The target was an RNA pseudouridine synthase from an unclassified Pseudonocardia, possibly just one domain of it: MGDVATDSDLAEGEVPTLWDRMHAAGLSAERIAVHAEANAIALDGELVRDLDRPAPPVTRWHFVGR

The starting binder was an antibody Fv: VH: DVHLQESGPGLVKPSQSLSLTCYVTGYSITYNEDDTWIRQFPGNKLEWMGYISRNGGTSYNPSLKNRISITRDTSKNQFFLKLNSVTAEDTASYYCAALFVEEDSLQYYWGQGTTLTVSS VL: QIVLTQSPAIMSASPGEKVTLTCSASSTGKDPSVYWYQQKPGSSPKLWIYSTSKLASGVPARFSGSGSGTSYSLTISSLEAEDGASYFCHQDSDYPQTFGGGTKLEIK

Predicted starting complex, target first:
């Protein structure tokens, strides 16, 4: 079971999703949806449409530049 | 360091068009979520004018509909405001602003502002 | 559109006091939250708080934000002289984006 961690962080039961990280960064749900519709979100350099994908803190997300 | 600077004519006559440029240094505007214009009237009231988003879509304050155009040129790292048919009510300080995310934290940088006076 | 009301328009307080600034929205958007800006005379507004409660980079820990629905606050736990400024709230949860009228905080 991969939810056990050193200090209990993984004992909270989940790795944040890409959506969770974007929202926690300060983007509203509406703004996230606009970027998702535009296919403008990358995780570790790969374009991602499924924002419910796990995005562990070690990964890096960004908006694709024009 | 991130820096935004507005540039424009300072004085415009009624019925003319206002054109402002936002010069951006320190990073590429291709990473902005929104390229935004805001103005502040005498008496300090702030008004959101509109933005152009990362995907090229625009959103404008209904109070400015049909008078406003926001565009950008990523090769120059600049974005622009055009406001047509100005009146004295358009006298204000004009700010450009850029919203983007860096290190999982929202950044919303504002320019220094430039004052526009509309006078006969 | 959402009207943001900040009262009072002018507030005075002494260093060391706890200060709470309020921002009331006429209705809620779909994902309600507010931004707060600090503006000193002669300067542009600076992002101070986003997502209702998250401090912008470099903002001192004595500042906090709270609220939900139609009621939001910015609190300064122990006022410093440098905190004298105008503070504005802003929402982008419903079109069009709107700002509050601001509260000018004066240091006694």

The site centred on the target's helical stretch from R21 to H35, interrupted by a short loop at G26, L27 and S28. Alongside lay the strand residues W61 and F63, followed by a tail ending at R66. Binder residues below carry HC (heavy chain) or LC (light chain), and unprefixed residues are the target's. Numbering runs sequentially along each chain, not by an antibody scheme.

All structures and effects on binding were computed predictions, not measurements. Each design was built from, and compared with, the best one so far, called the parent.

## Design 1: CDR-H1 and CDR-L1

The swaps were HC T30S and LC D31I. HC T30 had no steady target contact, whereas LC D31 hydrogen-bonded to H23 and the backbone of A29, and also rested against A29. The computed call was that binding went down.

The variant could not be placed reliably on the target, and the parent stayed. Isoleucine's side chain cannot hydrogen-bond, which made the LC swap the likelier culprit, though the pair was not separated.

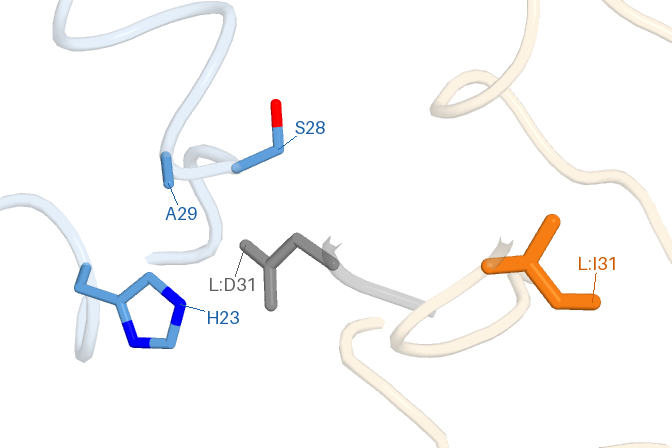
LC D31I overlaid on the parent's pose, with the old side chain gray, the new one orange, and target H23, S28 and A29 blue. These views use one predicted model apiece and draw its polar contacts as dashes; the discussion ignores those that don't recur across predictions.

## Design 2: CDR-H3, CDR-L1 and CDR-L3

HC F100Y came with LC D31N/D92S. HC F100 made no consistent contact, LC D31 held H23 and A29, and LC D92 formed a salt bridge with R31. Predicted binding under these swaps was impaired, so they were dropped.

No dependable pose emerged. Asparagine keeps aspartate's approximate shape but loses its charge, and serine cannot make a salt bridge, so either missing carboxylate could have mattered.

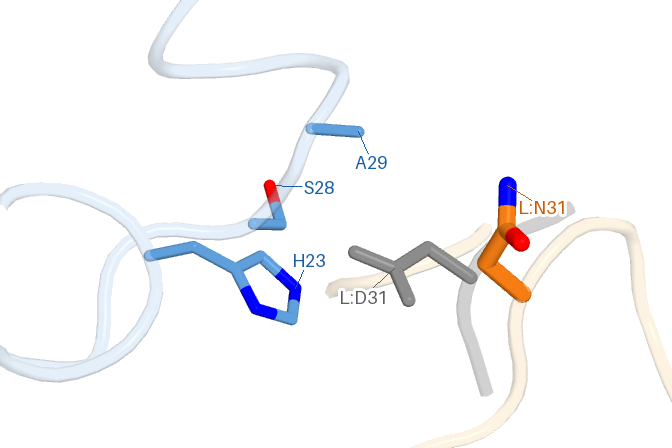
LC D31N overlaid on the parent's pose, near target H23, S28 and A29.

## Design 3: CDR-H1, CDR-H3 and CDR-L3

This design combined HC E33S/L106H with LC D92Y. HC E33 hydrogen-bonded to H35 and lay against it, HC L106 made a backbone-to-backbone hydrogen bond with A25 and covered G26, and LC D92 paired with R31. The modelled outcome was a loss of binding.

The new contacts were uncertain, and the parent was kept. Removing acids near R31 and H35 could have hurt, as could putting a more polar side chain over G26.

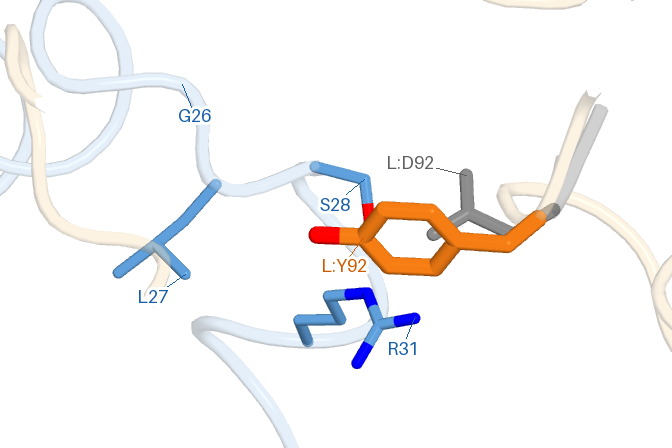
LC D92Y on the parent's pose, with target G26, L27, S28 and R31.

## Design 4: CDR-L1 and the LC framework

LC D31I/Y50S changed the aspartate facing H23 and A29 along with a framework tyrosine that lay on G26. In the prediction, the pair seemed to hurt binding and was discarded.

The complex was too uncertain to read. Glycine leaves backbone exposed for a flat ring to cover, so serine may have given up useful packing on top of the lost aspartate.

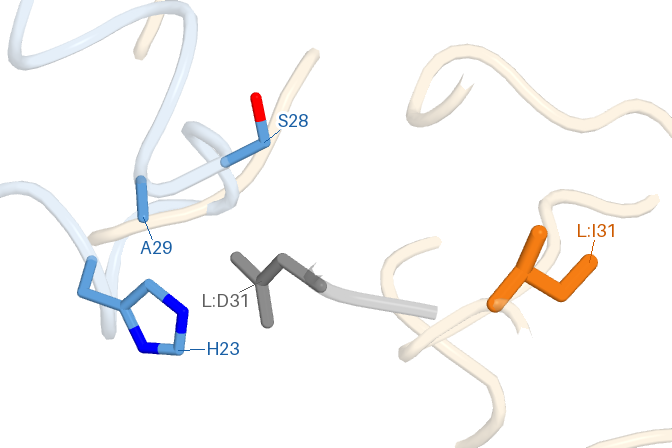
LC D31I superimposed on the parent's pose beside target H23, S28 and A29.

## Design 5: CDR-H3 and CDR-L1

HC L99A shortened a leucine that only grazed L27 and R31, while LC D31Y replaced the partner of H23 and A29. The prediction: a worse binder.

No convincing arrangement was found, and the parent stood. Tyrosine can hydrogen-bond, but its hydroxyl sits much farther out than aspartate's oxygens, probably too far for the same partners. The leucine's share remained unknown.

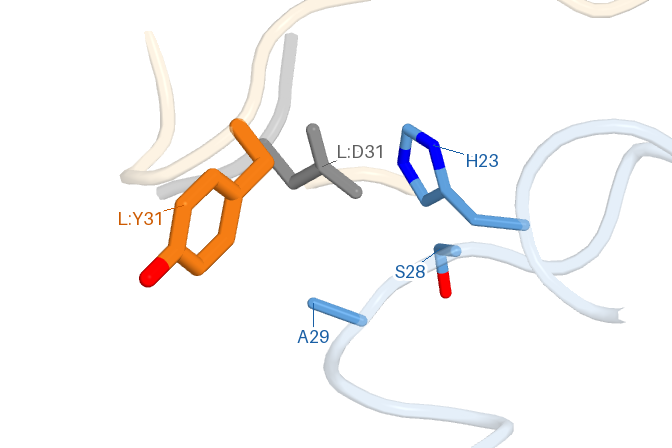
LC D31Y laid onto the parent's pose, with target H23, S28 and A29.

## Design 6: CDR-L1

LC D31L was made alone, at the position bonded to H23 and the A29 backbone. Relative to the parent, predicted affinity was lowered, and the swap was dropped.

There was no trustworthy pose, but this time the loss belonged to one position. Leucine branches much like aspartate, suggesting that the site needed polar chemistry and that filling the space was not enough.

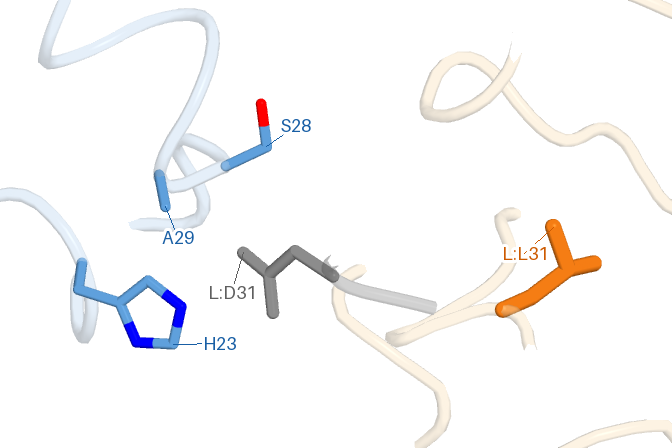
LC D31L on the parent's pose, facing target H23, S28 and A29.

## Design 7: CDR-L1 and the LC framework

LC D31V/Y50W replaced the aspartate at H23 and A29 and enlarged the ring over G26. The computational call had binding going down, so neither swap was kept.

The binder's placement was unresolved. Valine presumably shared leucine's problem, which left open whether tryptophan alone would have been tolerated.

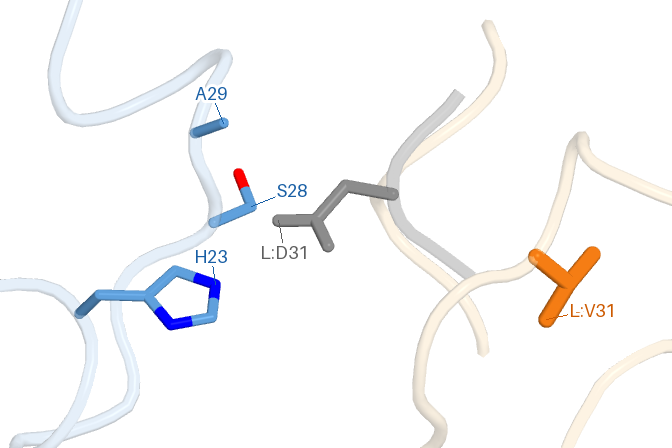
LC D31V overlaid on the parent's pose near target H23, S28 and A29.

## Design 8: The HC loops

In HC D34N/S53K/D104S, the old HC D34 had a salt bridge to R31, and HC S53 had no regular partner. HC D104 paired with R21 and hydrogen-bonded to W61. Binding to the target was predicted to be impaired, and the parent remained.

No reliable contacts could be read. Removing two acids and adding a lysine made the binder more positive, probably a poor match for a site presenting arginines.

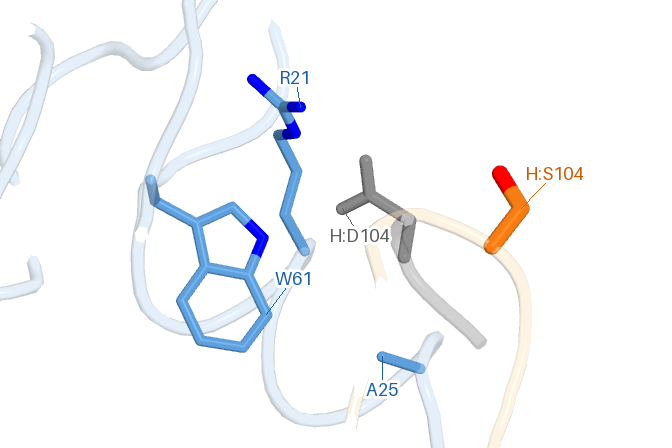
HC D104S on the parent's pose, with target R21, A25 and W61.

## Design 9: CDR-H1, CDR-L1 and the LC framework

HC E33W and LC D31F/Y50M changed the glutamate on H35, the aspartate on H23 and A29, and the tyrosine on G26. The expected outcome was a loss of binding, and the set was rejected.

The modelled complex was again unreliable. Large hydrophobic rings had replaced acids that hydrogen-bonded to histidines, so both crowding and lost polar contacts were plausible causes.

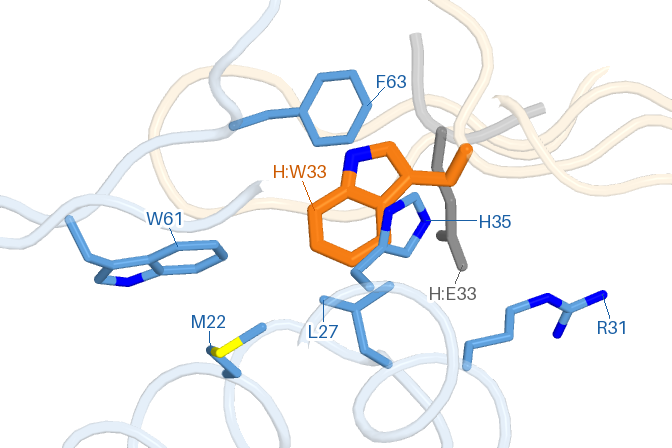
HC E33W with target M22, L27, R31, H35, W61 and F63.

## Design 10: CDR-H3

HC D104E added a methylene to the acid that paired with R21 and hydrogen-bonded to W61. This seemed to help predicted binding, and the design became the parent.

HC E104 kept those interactions, added a hydrogen bond to the W61 backbone and packed against that residue. Elsewhere, HC R54 lost its packing on F63, as did LC D31 on A29. The same charge with longer reach apparently outweighed those losses.

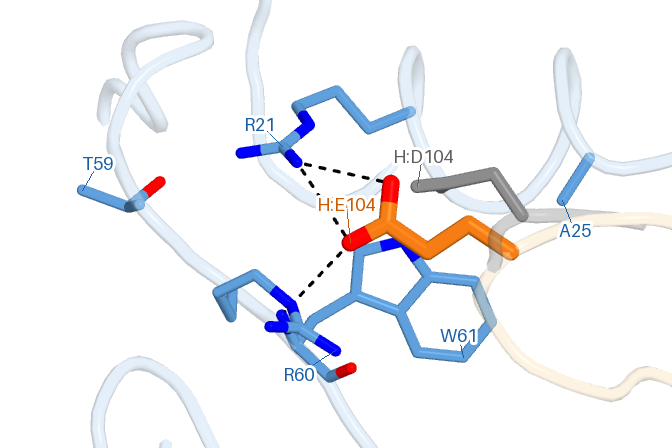
HC D104E with target R21, A25, T59, R60 and W61.

## Design 11: CDR-H2, CDR-H3 and CDR-L1

HC S53I/Q107F and LC P32D changed residues that had no steady contact with the target. The prediction: a far better binder, with all three swaps carried forward.

HC I53 now packed against V34 and H35, while HC F107 and LC D32 found no consistent partner. The pose shifted. HC E33 gained a backbone hydrogen bond to H35 and traded packing on L27 and R31 for F63. HC R54 hydrogen-bonded to the F63 backbone, and HC Y31 came off R66.

Covering the helix surface with a hydrophobic side chain was an attractive explanation, but the other swaps could have reshaped their loops, so the credit belonged to the set.

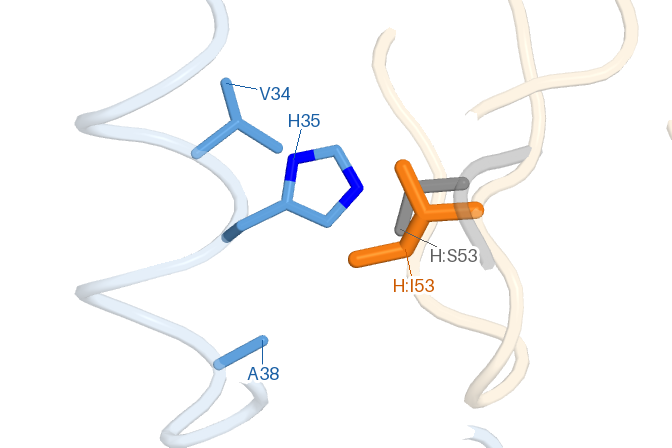
HC S53I with target V34, H35 and A38, the old binder laid onto the new pose.

## Design 12: CDR-H3 and the LC framework

HC E104M was paired with LC Y50N. In this parent, HC E104 only brushed R21 and A25, and LC Y50 still covered G26. Relative to the parent, computed affinity was sharply lowered, and both swaps were dropped.

No credible pose came out. Losing the ring over G26, the negative charge near R21, or both might have been responsible. Charges can attract even without close contact.

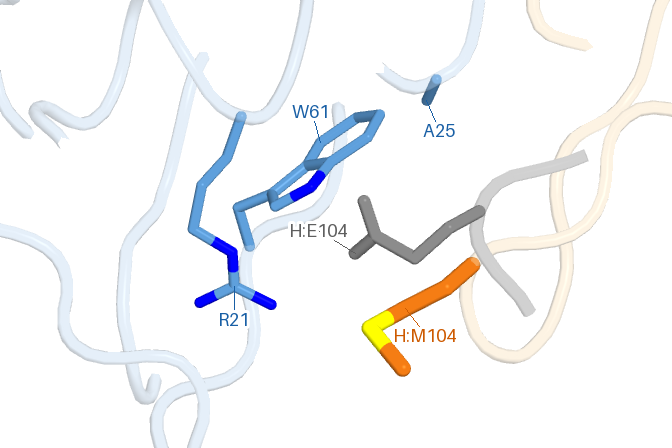
HC E104M on the parent's pose, near target R21, A25 and W61.

## Design 13: CDR-H2 and CDR-L3

HC G57V and LC Q97E replaced a glycine with no lasting contact and a glutamine that just reached R31. The call was that predicted binding went up, making this the new parent.

HC V57 settled against A38, LC E97 formed a salt bridge with R31, and HC Y51 gained packing on that arginine. The added hydrophobic contact and the added charge pairing were both plausible contributors, and neither swap was tested alone.

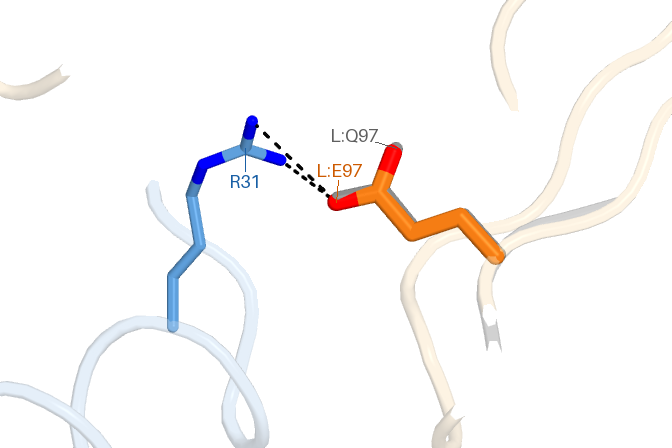
LC Q97E beside target R31.

## Design 14: CDR-H3, CDR-L1 and CDR-L3

HC S105G came with LC D31P/S93G. HC S105 lightly touched A25, as LC S93 did E30, while LC D31 packed against and hydrogen-bonded to H23 and A29. Modelled binding was severely impaired, so the parent stayed.

LC P31 had no steady contact, HC G105 grazed A25, and LC G93 grazed S28 and E30. LC K30 lost its salt bridge to E30 and its packing on A29 and E30. LC D32 picked up a hydrogen bond to H23, evidently without compensating. Proline may have disturbed the loop beyond its own position, and the glycines may have added unhelpful flexibility.

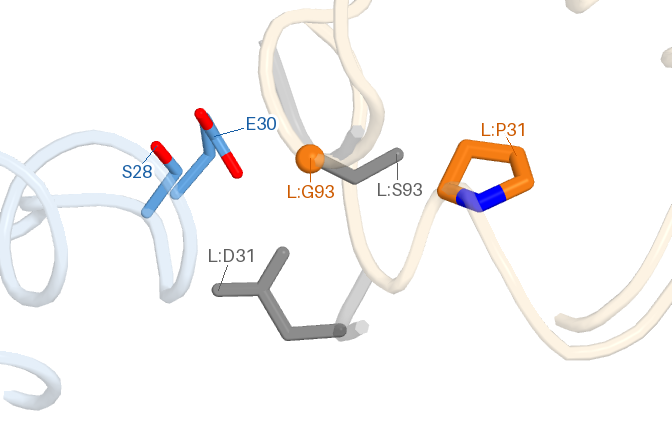
LC D31P/S93G with target S28 and E30, the old binder laid onto the new pose.

## Design 15: CDR-H3

HC Y108I replaced a tyrosine in marginal contact with R31. The computed outcome was no real change in binding, and the parent was retained.

HC I108 made no regular target contact, suggesting that the ring had contributed little to the interface.

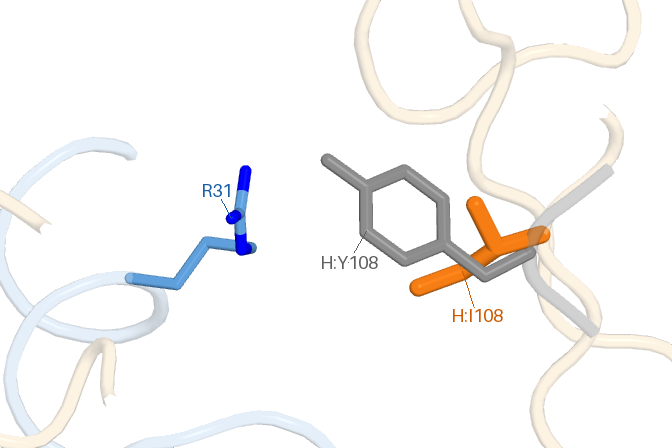
HC Y108I with target R31.

## Design 16: CDR-H2 and CDR-L3

HC S59V and LC Y95P changed a serine without a steady partner and a tyrosine that skimmed E30. The pair seemed not to matter for predicted binding and was not adopted.

HC V59 packed against V34 and LC P95 against E30. LC D94 no longer sat close to the like-charged E30, but LC K30 lost its packing there. The changes may have cancelled, or each may have been minor.

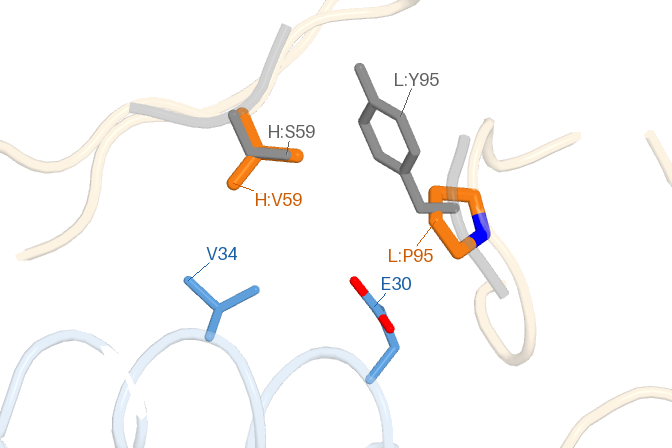
LC Y95P and HC S59V with target E30 and V34.

## Design 17: CDR-H2

HC N55A trimmed an asparagine that hydrogen-bonded to the A38 backbone and lay against G65. The prediction: essentially no change in binding, so the parent stood.

HC A55 had only glancing contacts with A38, A40 and V64 through R66. HC R54 gained a backbone-to-backbone hydrogen bond with R66, LC K54 gained packing on D7, and LC K30 lost packing on E30. The new contacts perhaps offset the missing ones.

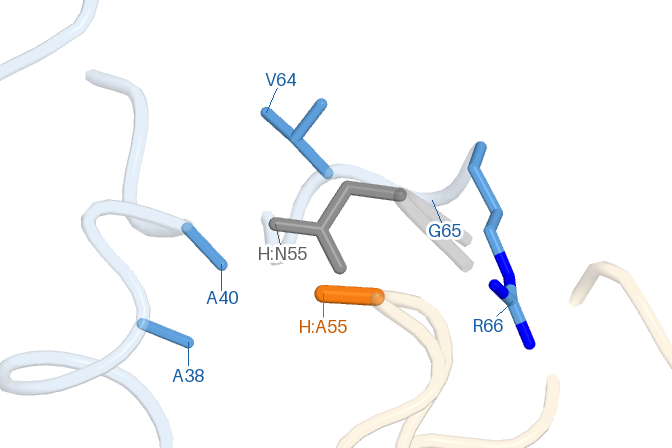
HC N55A with target A38, A40, V64, G65 and R66.

## What the predictions favored

The best overall was design 13, predicted to bind far better than the start. It carried HC S53I/G57V/D104E/Q107F and LC P32D/Q97E: VH: DVHLQESGPGLVKPSQSLSLTCYVTGYSITYNEDDTWIRQFPGNKLEWMGYIIRNGVTSYNPSLKNRISITRDTSKNQFFLKLNSVTAEDTASYYCAALFVEEESLFYYWGQGTTLTVSS VL: QIVLTQSPAIMSASPGEKVTLTCSASSTGKDDSVYWYQQKPGSSPKLWIYSTSKLASGVPARFSGSGSGTSYSLTISSLEAEDGASYFCHQDSDYPETFGGGTKLEIK

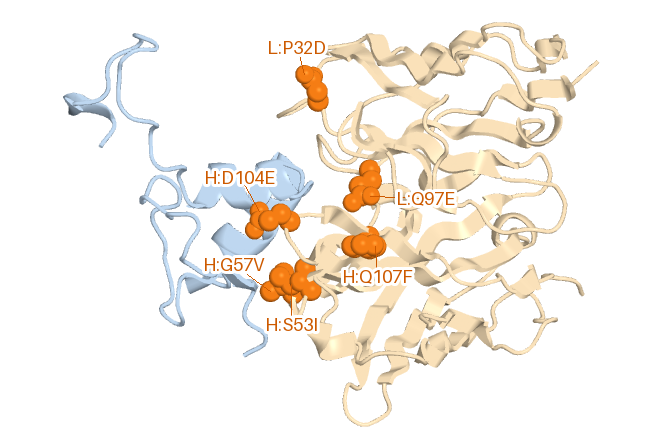
The final complex, with the target pale blue, the binder pale orange and side chains that differ from the start as orange spheres.

The predictions favored acids facing the target's arginines. HC D34, LC D92 and LC E97 made salt bridges with R31, while HC Y51 and HC L99 packed against it. HC E104 paired with R21 in the final complex, and glutamate had outperformed aspartate there in a single swap. LC D31 supplied a short, charged hydrogen-bond partner for H23 and the A29 backbone, next to LC K30 pairing with E30.

Around those polar contacts, the favored design used hydrophobic packing: HC I53 on V34 and H35, HC V57 on A38, HC V101 on A25, L27 and W61, and HC L106 and LC Y50 over G26. HC E33 and HC R54 engaged the patch around H35 and F63. Most of these assignments rested on modelled contacts or grouped swaps, so they were less certain than the single-swap results.

The clearest thing to avoid was replacing LC D31, since every design that did so was predicted to bind worse, although only leucine was tested alone. Combinations that neutralized the acids facing R21 or R31, or replaced LC Y50, also fared poorly. HC N55, HC S59, HC Y108 and LC Y95 tolerated the swaps tried without gaining from them. Overall, the predictions favored keeping the acidic contacts intact and adding compact hydrophobic side chains along the helix from V34 to A38.